The target is a rhodanese-like domain-containing protein from a Bacteroidota bacterium, and the binder is a 63-residue minibinder made of three helices.

Target sequence: MKLRRFLFLIILGTWYTVTAMAQQTAGMFDISAKEARTLISKDSGVVLIDVRSPQEYNQERIANIPLLPLQFVEKRIRDLEQYKKKKIIVYCLTGARSDLAVEILREYGFNAQNMQGGLLQWKALGYPTISGALQ

Starting binder, our first reference: DDDAPLTPEERRLVRRAIIRIFDEVGGRAIREHDEFYLRLRAEHGSLPNFFRDFYREYRRKHQ

The predicted pose of the binder on its target:
Amino acid sequence: MKLRRFLFLIILGTWYTVTAMAQQTAGMFDISAKEARTLISKDSGVVLIDVRSPQEYNQERIANIPLLPLQFVEKRIRDLEQYKKKKIIVYCLTGARSDLAVEILREYGFNAQNMQGGLLQWKALGYPTISGALQ
Amino acid sequence: DDDAPLTPEERRLVRRAIIRIFDEVGGRAIREHDEFYLRLRAEHGSLPNFFRDFYREYRRKHQ
């Protein structure tokens, strides 16, 4: 192998490693609404959690699923122990609040993913929602 | 170094401060804060530096 080709392969290898590490730390735990819908419909080992406000939840939501407002996720982490062996999908309106929630959940050892684009993207894809108070 | 990532403890502190801001904003401004968060998040490339920059920028604009 020529010296130029050897150096080129080393450079490419380090670039892929850095890219994979960066992707793991920044947005690696995002999934699309399409992927989330597929997982929720196929796999009973998946839990969907809404991290919005109670008012938002009552107005419109994906399903009758657990509501855990973002400000309580860390404070009430012990209430989630039943989901430790499940995949947790987290959503909010846009993906912003659920991005923070996923960081917390993964620090505590949960297999959590963020539904990118949140409820807005879910609706843009034509997926169904429901409404009304559940409490 | 100002560009160094936050320590884990510093990151948790800033994250909790950001979460308090979302909790205090209420329904009227939540979409605007979501969009601001997502814009900054996309621009920064690393989560620890993003948290520090988000908090600093939010306080500059709103306090």

Every structure and every binding outcome here is computed, not measured, so please hear them as a model's expectations and not as laboratory results.

In the first step, three binder mutations come together: Ile19 to Thr, Asp23 to Met and Arg41 to Asn. This variant is a drop: it is predicted to bind the target far worse, and the reference stays as it is. In the reference, Ile19 on helix 1 sits against target Leu70 and Gln71, Asp23 hydrogen-bonds to Gln71, and Arg41 on helix 2 forms a salt bridge with target Asp99. With all three changed, the model no longer settles on a reliable placement. A likely reason is that a greasy contact and two polar ones are weakened at once, though we can't say which matters most.

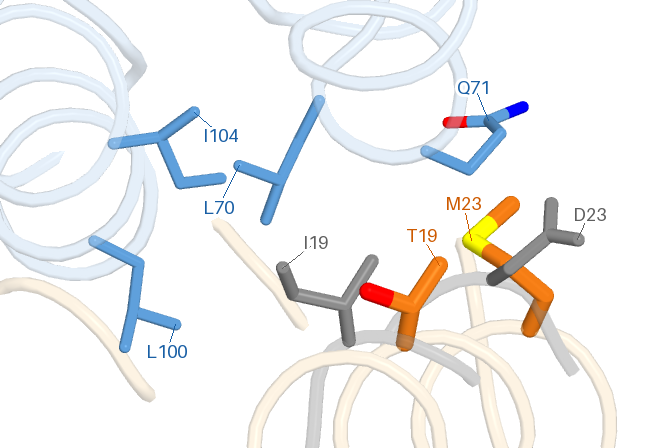
Binder mutations Ile19 to Thr and Asp23 to Met near target Leu70, Gln71, Leu100 and Ile104, with the old side chains gray, the new ones orange and the target residues blue. These views use one predicted model apiece and draw its polar contacts as dashes; the text follows the consensus of the predictions, so the two can differ.

The next step pairs Arg11 to Ser with Phe22 to Tyr, both on helix 1. Predicted affinity against the reference is higher, so this variant becomes the new reference. Arg11 had a salt bridge with target Glu103, and Ser11 makes no lasting contact. Phe22 lies against target Arg97 and Leu100; Tyr22 keeps both and adds Leu70. The binder also shifts, and its Arg15 picks up a salt bridge with target Glu74. My inference is that Tyr suits this spot because it stays aromatic, but the two mutations aren't separated.

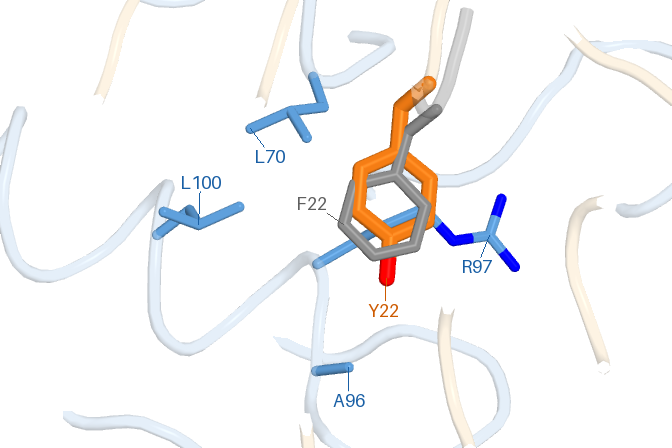
Binder mutation Phe22 to Tyr near target Leu70, Ala96, Arg97 and Leu100.

Now Tyr22 goes back to Phe, Asp34 on helix 2 becomes Glu, and Glu57 on helix 3 becomes Val. The computed verdict is a gain, and a large one; all three are carried forward. Phe22 gives up Leu70 but keeps Arg97 and Leu100. Asp34 had touched target Thr94 and Ala96, with a hydrogen bond to Thr94. Glu34 keeps those, adds hydrogen bonds to the backbone of Thr94 and Arg97, and forms a salt bridge with Arg97. Val57 gains contact with target Thr14, Thr17 and Val18. The longer acid probably helps by reaching Arg97, but the whole pose moves, so the credit is shared.

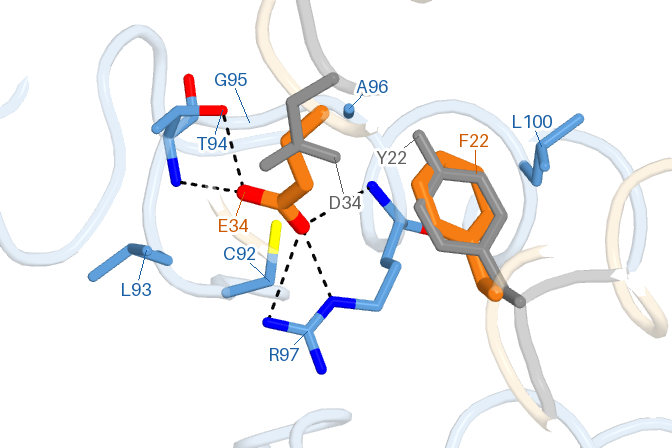
Binder mutations Asp34 to Glu and Tyr22 to Phe near target Cys92, Leu93, Thr94, Gly95, Ala96, Arg97 and Leu100.

From this reference, we try Phe22 to Leu together with Glu34 to Asp. Predicted binding goes down, and steeply, so neither is kept. Before the change, Phe22 covers target Arg97 and Leu100 while Glu34 holds Thr94 and Arg97. Afterward the model gives no dependable pose. Leu is still greasy but has no ring, and Asp is shorter than Glu; I suspect the lost reach at 34, without being able to prove it from a pair.

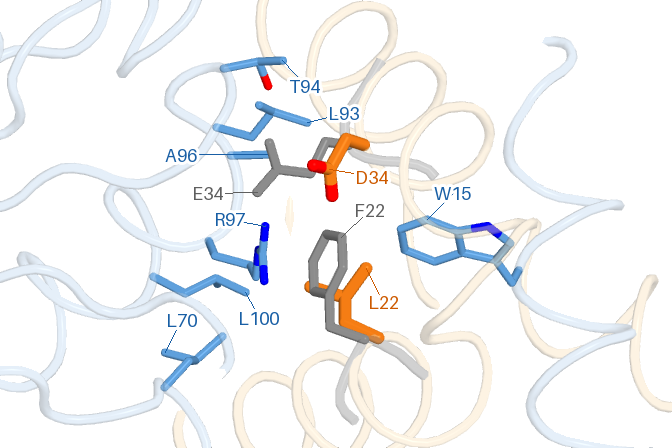
Binder mutations Glu34 to Asp and Phe22 to Leu near target Trp15, Leu70, Leu93, Thr94, Ala96, Arg97 and Leu100.

The following step again has Glu34 to Asp, now with Ala42 to Glu and His44 to Asp, all on helix 2 or at its end. If this variant goes ahead, the model expects the reference to remain much the better binder, so it stays. Ala42 only grazes target Gln23, Gln24 and Thr25, and His44 pairs backbone to backbone with Gln23. Those are modest contacts beside Glu34's network. The placement is lost here too, which fits the idea that the shorter acid serves Arg97 poorly, though two added negative charges could also contribute.

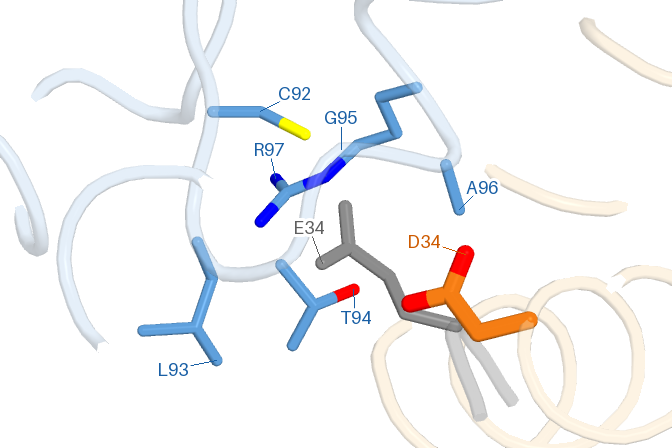
Binder mutation Glu34 to Asp near target Cys92, Leu93, Thr94, Gly95, Ala96 and Arg97.

Next come Phe22 to Asp, Glu24 to Lys and Leu47 to Phe. This one is a drop, predicted to bind far worse than the reference, which we keep. Phe22 sits on target Arg97 and Leu100, Glu24 touches target Phe8, and Leu47 on helix 3 rests against target Glu103. None of these contacts can be read with confidence in the new model. The most plausible culprit is Asp22, a charged side chain placed where an aromatic one had met Leu100.

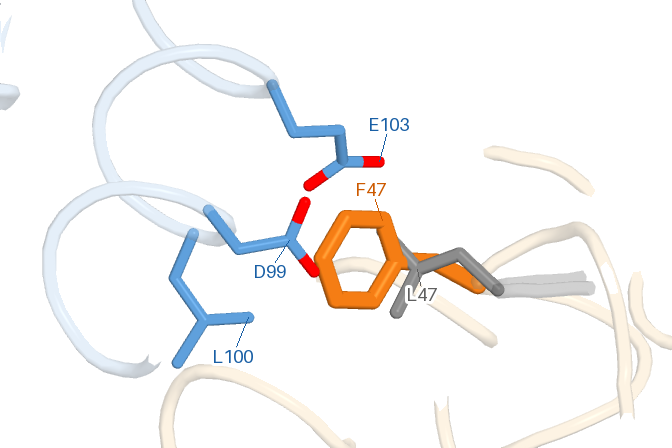
Binder mutation Leu47 to Phe near target Asp99, Leu100 and Glu103.

This step combines Ile19 to Met with Glu34 to Asp. Predicted affinity versus the reference is far lower, and the reference holds. Ile19 had been resting on target Leu70 and Gln71, and Glu34 had been bound to Thr94 and Arg97. Once more, the model can't place the binder reliably. Met is also greasy, so lost hydrophobic character at 19 is an unlikely explanation; the shortened acid at 34 is the more natural suspect, since it recurs in three failed combinations.

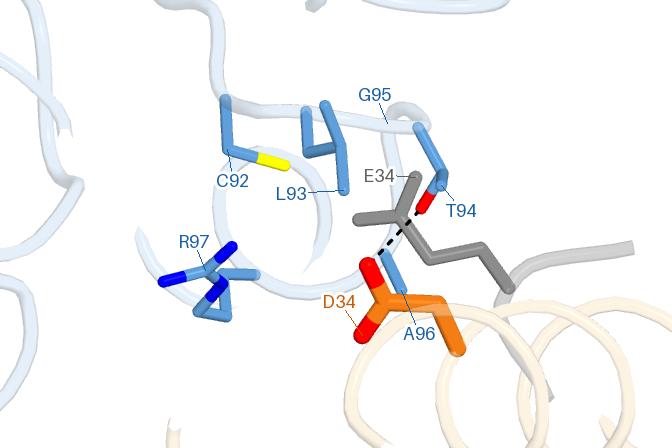
Binder mutation Glu34 to Asp near target Cys92, Leu93, Thr94, Gly95, Ala96 and Arg97.

We move to Leu40 to Asn, Ala42 to Leu and Val57 to Met. The computed verdict is a loss, a plain one this time, and nothing is carried forward. Here the pose is readable. Leu40 touched target Val18 and Thr19, and Asn40 touches nothing lasting. Leu42 just brushes Thr25. Met57 loses Val57's contacts with Thr14, Thr17 and Val18. Arg15 also gives up its salt bridge with Glu74. Polar Asn probably makes a poorer partner for Val18 than Leu did, but losses are spread across the variant.

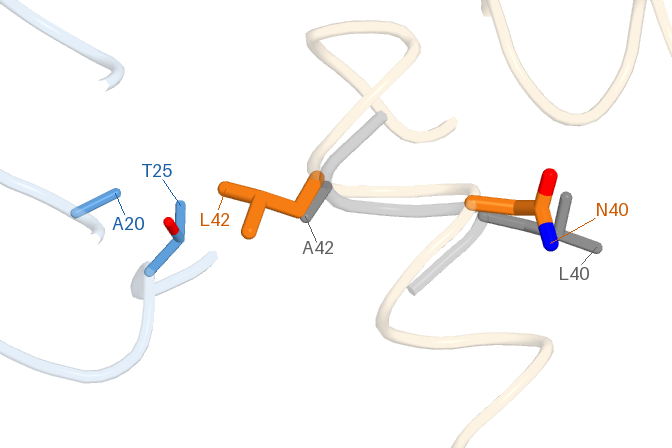
Binder mutations Ala42 to Leu and Leu40 to Asn near target Ala20 and Thr25.

Then Ile30 to Asp, at helix 2, is paired with Leu47 to Phe. Predicted binding goes down, again plainly, and the reference remains. Ile30 leaned on target Arg97; Asp30 makes no steady contact, even though its charge is opposite. Phe47 still touches Glu103. The pose shifts, and binder residues Ile18 and Ile21 lose target Trp15. The likeliest reading is that Ile's greasy bulk does more at 30 than a short acid can.

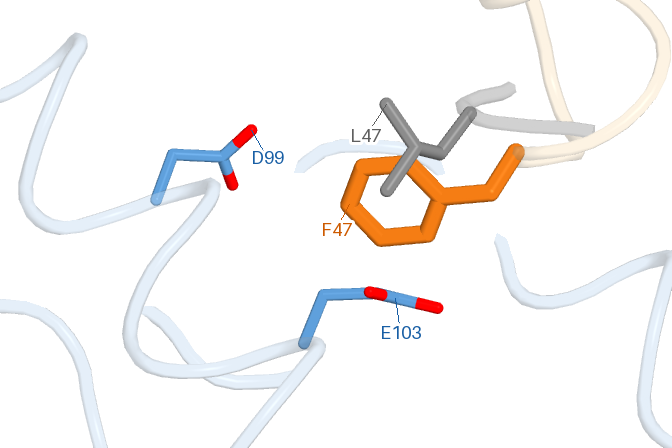
Binder mutation Leu47 to Phe near target Asp99 and Glu103.

The next pair is Arg41 to Lys and Phe50 to Thr. If it goes ahead, the reference is expected to be outperformed, so this variant becomes the new reference. Arg41 had a salt bridge with target Asp99. Lys41 keeps it, adds one with Asp30, and lies against Asp99 as well. Phe50 on helix 3 had touched Val18, while Thr50 has no steady contact. Arg15 trades its salt bridge with Glu74 for contact with Leu100. A positive charge between two acids is a sensible source of the gain, though Thr50 may share in it.

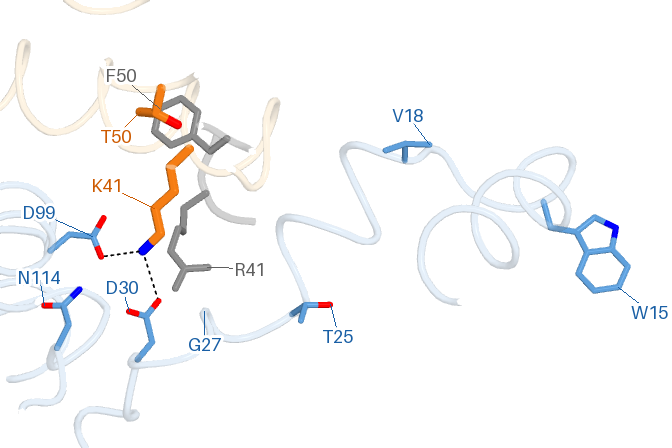
Binder mutations Arg41 to Lys and Phe50 to Thr near target Trp15, Val18, Thr25, Gly27, Asp30, Asp99 and Asn114.

On this new reference, we make Arg15 to Phe, Asp23 to Asn and Ala42 to Tyr. The variant is a drop, with far worse predicted binding, and it is set aside. Arg15 on helix 1 forms salt bridges with target Glu103 and Glu107 and lies along Leu100 and Ile104. Asp23 hydrogen-bonds to Gln71, and Ala42 has no steady contact. The new pose isn't trustworthy. Phe can't answer two acids with a charge, which probably hurts.

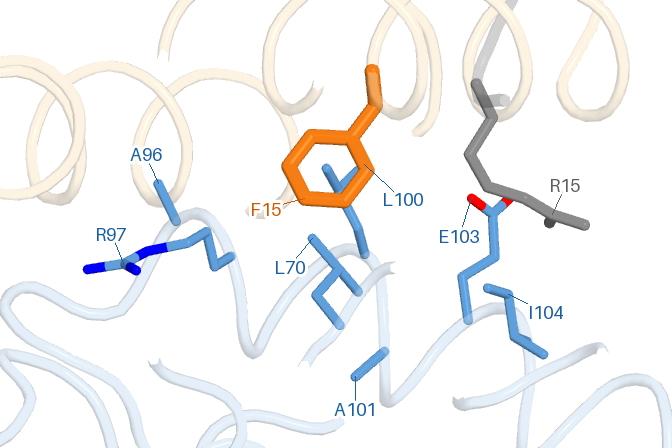
Binder mutation Arg15 to Phe near target Leu70, Ala96, Arg97, Leu100, Ala101, Glu103 and Ile104.

Arg15 changes again, this time to Lys, alongside Glu34 to Met. Predicted affinity versus the reference is far lower, so the reference stays. Lys keeps the positive charge facing Glu103 and Glu107, so charge at 15 can't be the whole story. Met34, however, has no charge to offer Arg97, and that is my best guess for the collapse of the modelled pose.

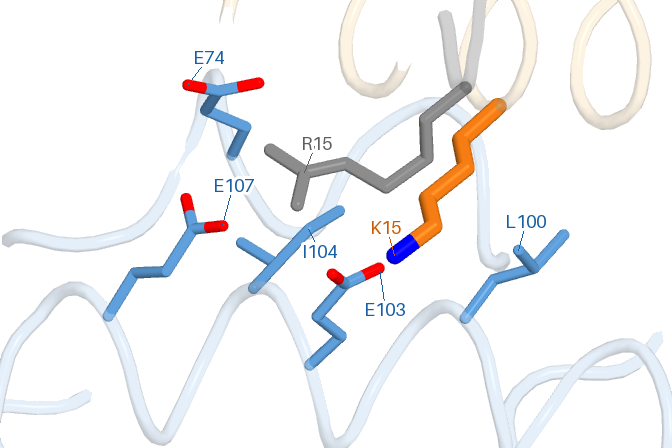
Binder mutation Arg15 to Lys near target Glu74, Leu100, Glu103, Ile104 and Glu107.

Now Ile18 to Met on helix 1 and Leu47 to Ile on helix 3. The computed verdict is a loss, and a heavy one; the reference is unchanged. Yet this pose is readable. Ile18 merely skims Leu100, while Met18 makes fuller contact with it. Leu47 sat on Glu103, and Ile47 touches Ala26 instead. The contacts don't explain so large a fall.

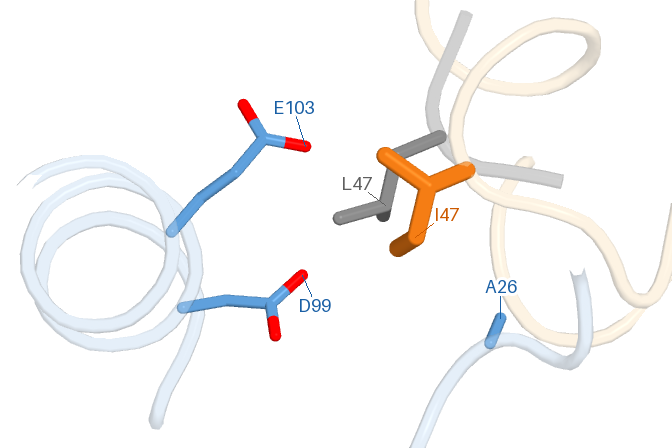
Binder mutation Leu47 to Ile near target Ala26, Asp99 and Glu103.

Lys41 to Asn comes next, with Leu47 to Tyr. Predicted binding goes down sharply, and both are dropped. Lys41 had salt bridges with target Asp30 and Asp99, and Leu47 had its contact with Glu103; the variant has no reliable placement. Asn is neutral, so it can't replace those salt bridges, a reasonable but unisolated explanation.

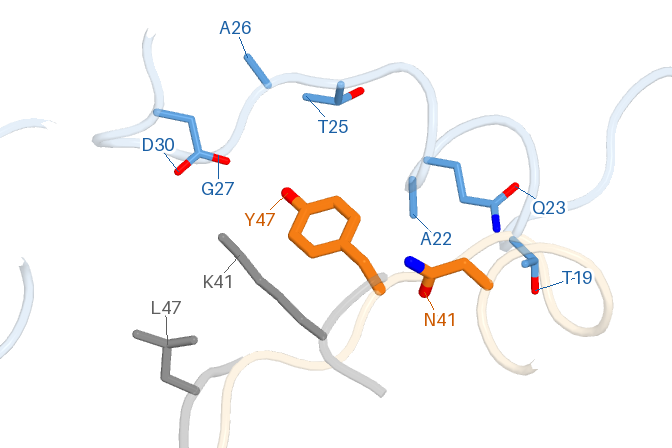
Binder mutations Leu47 to Tyr and Lys41 to Asn near target Thr19, Ala22, Gln23, Thr25, Ala26, Gly27 and Asp30.

This step brings Arg15 to Gln, Ile19 to Pro and Glu34 to Ala. If it goes ahead, the reference is expected to be far the better binder, and it is retained. Arg15 faces Glu103 and Glu107, Ile19 meets Leu70 and Gln71, and Glu34 grips Thr94 and Arg97. The model loses its grip on the pose. Pro inside a helix is generally disruptive, so the fold itself may suffer along with the contacts.

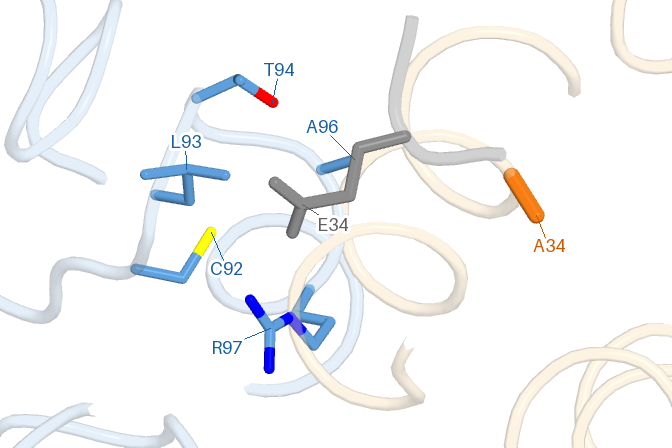
Binder mutation Glu34 to Ala near target Cys92, Leu93, Thr94, Ala96 and Arg97.

We then take Ile18 to Ala, Glu34 to Lys and Tyr37 to Gln. This variant is a drop, predicted far worse, and the reference stands. Ile18 contributes little, but Tyr37 on helix 2 lies against target Ala96, Asp99 and Leu100 and hydrogen-bonds to Asp99. No dependable pose survives. Lys34 would put a positive charge beside Arg97, where repulsion is likely.

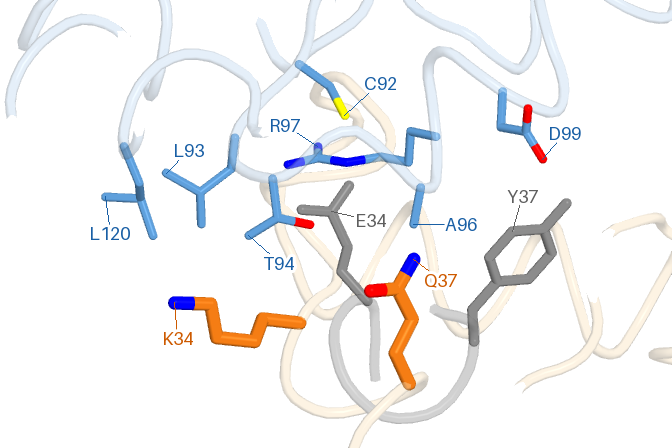
Binder mutations Glu34 to Lys and Tyr37 to Gln near target Cys92, Leu93, Thr94, Ala96, Arg97, Asp99 and Leu120.

Finally, Ile18 to Lys is combined with Leu38 to Phe. Predicted affinity versus the reference is far lower, so neither is adopted. Leu38 on helix 2 touches target Thr94 and Ala96, and Ile18 barely reaches Leu100. The new placement is uncertain. Phe is bulkier than Leu and may not fit beside Ala96, though Lys18 could equally be at fault.

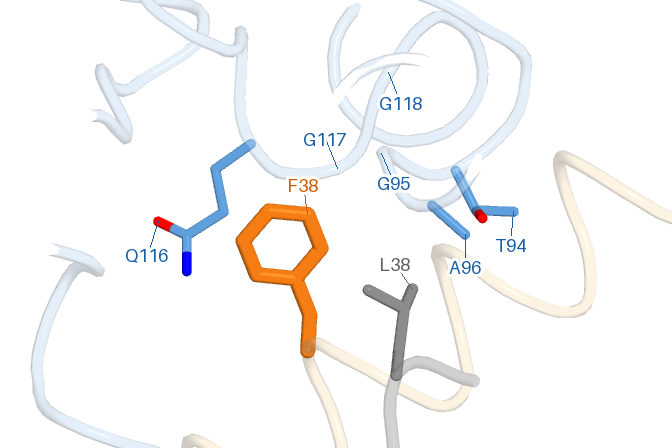
Binder mutation Leu38 to Phe near target Thr94, Gly95, Ala96, Gln116, Gly117 and Gly118.

So the overall best is the variant with Lys41 and Thr50, predicted to bind far better than the starting design.

Final binder sequence: DDDAPLTPEESRLVRRAIIRIFDEVGGRAIREHEEFYLRLKAEHGSLPNTFRDFYRVYRRKHQ

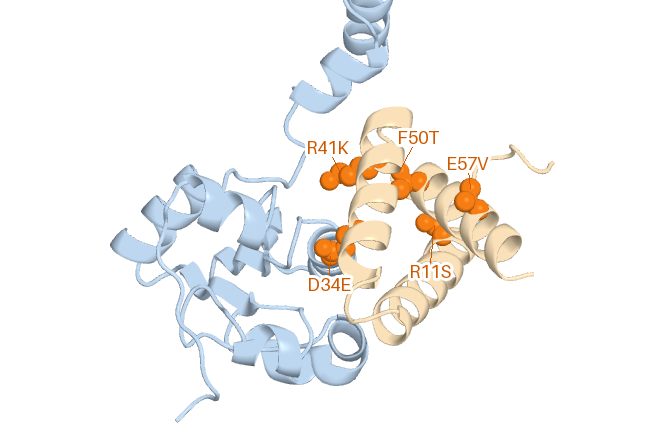
The whole final complex, with the target pale blue, the binder pale orange, and the side chains that differ from the start shown as orange spheres.

What does this target want from a binder? The predictions favor Glu at 34, where it can meet target Arg97 and Thr94. Asp, Met, Ala and Lys all fall far behind there, though always with partners. They favor a positive charge at 41, facing Asp30 and Asp99; Asn fares badly twice, again in company. At 15, Arg bridges Glu103 and Glu107, and no replacement tried there, even Lys, belongs to a successful variant.

Between these charges, the surface asks for greasy or aromatic cover: Phe or Tyr at 22 over Arg97 and Leu100, Ile at 19 on Leu70 and Gln71, Ile at 30 on Arg97, Tyr at 37 and Leu at 38 along Ala96. Leu at 47 is also best left alone, since Phe, Ile and Tyr all sit in losing combinations. What the predictions advise against is a shortened or reversed charge at 34, a neutral side chain at 41, and an acid at 22 or 30. Position 11 looks more forgiving, since its salt bridge disappears in a variant that still gains. Most of these mutations travel together, so testing them singly is the natural next experiment.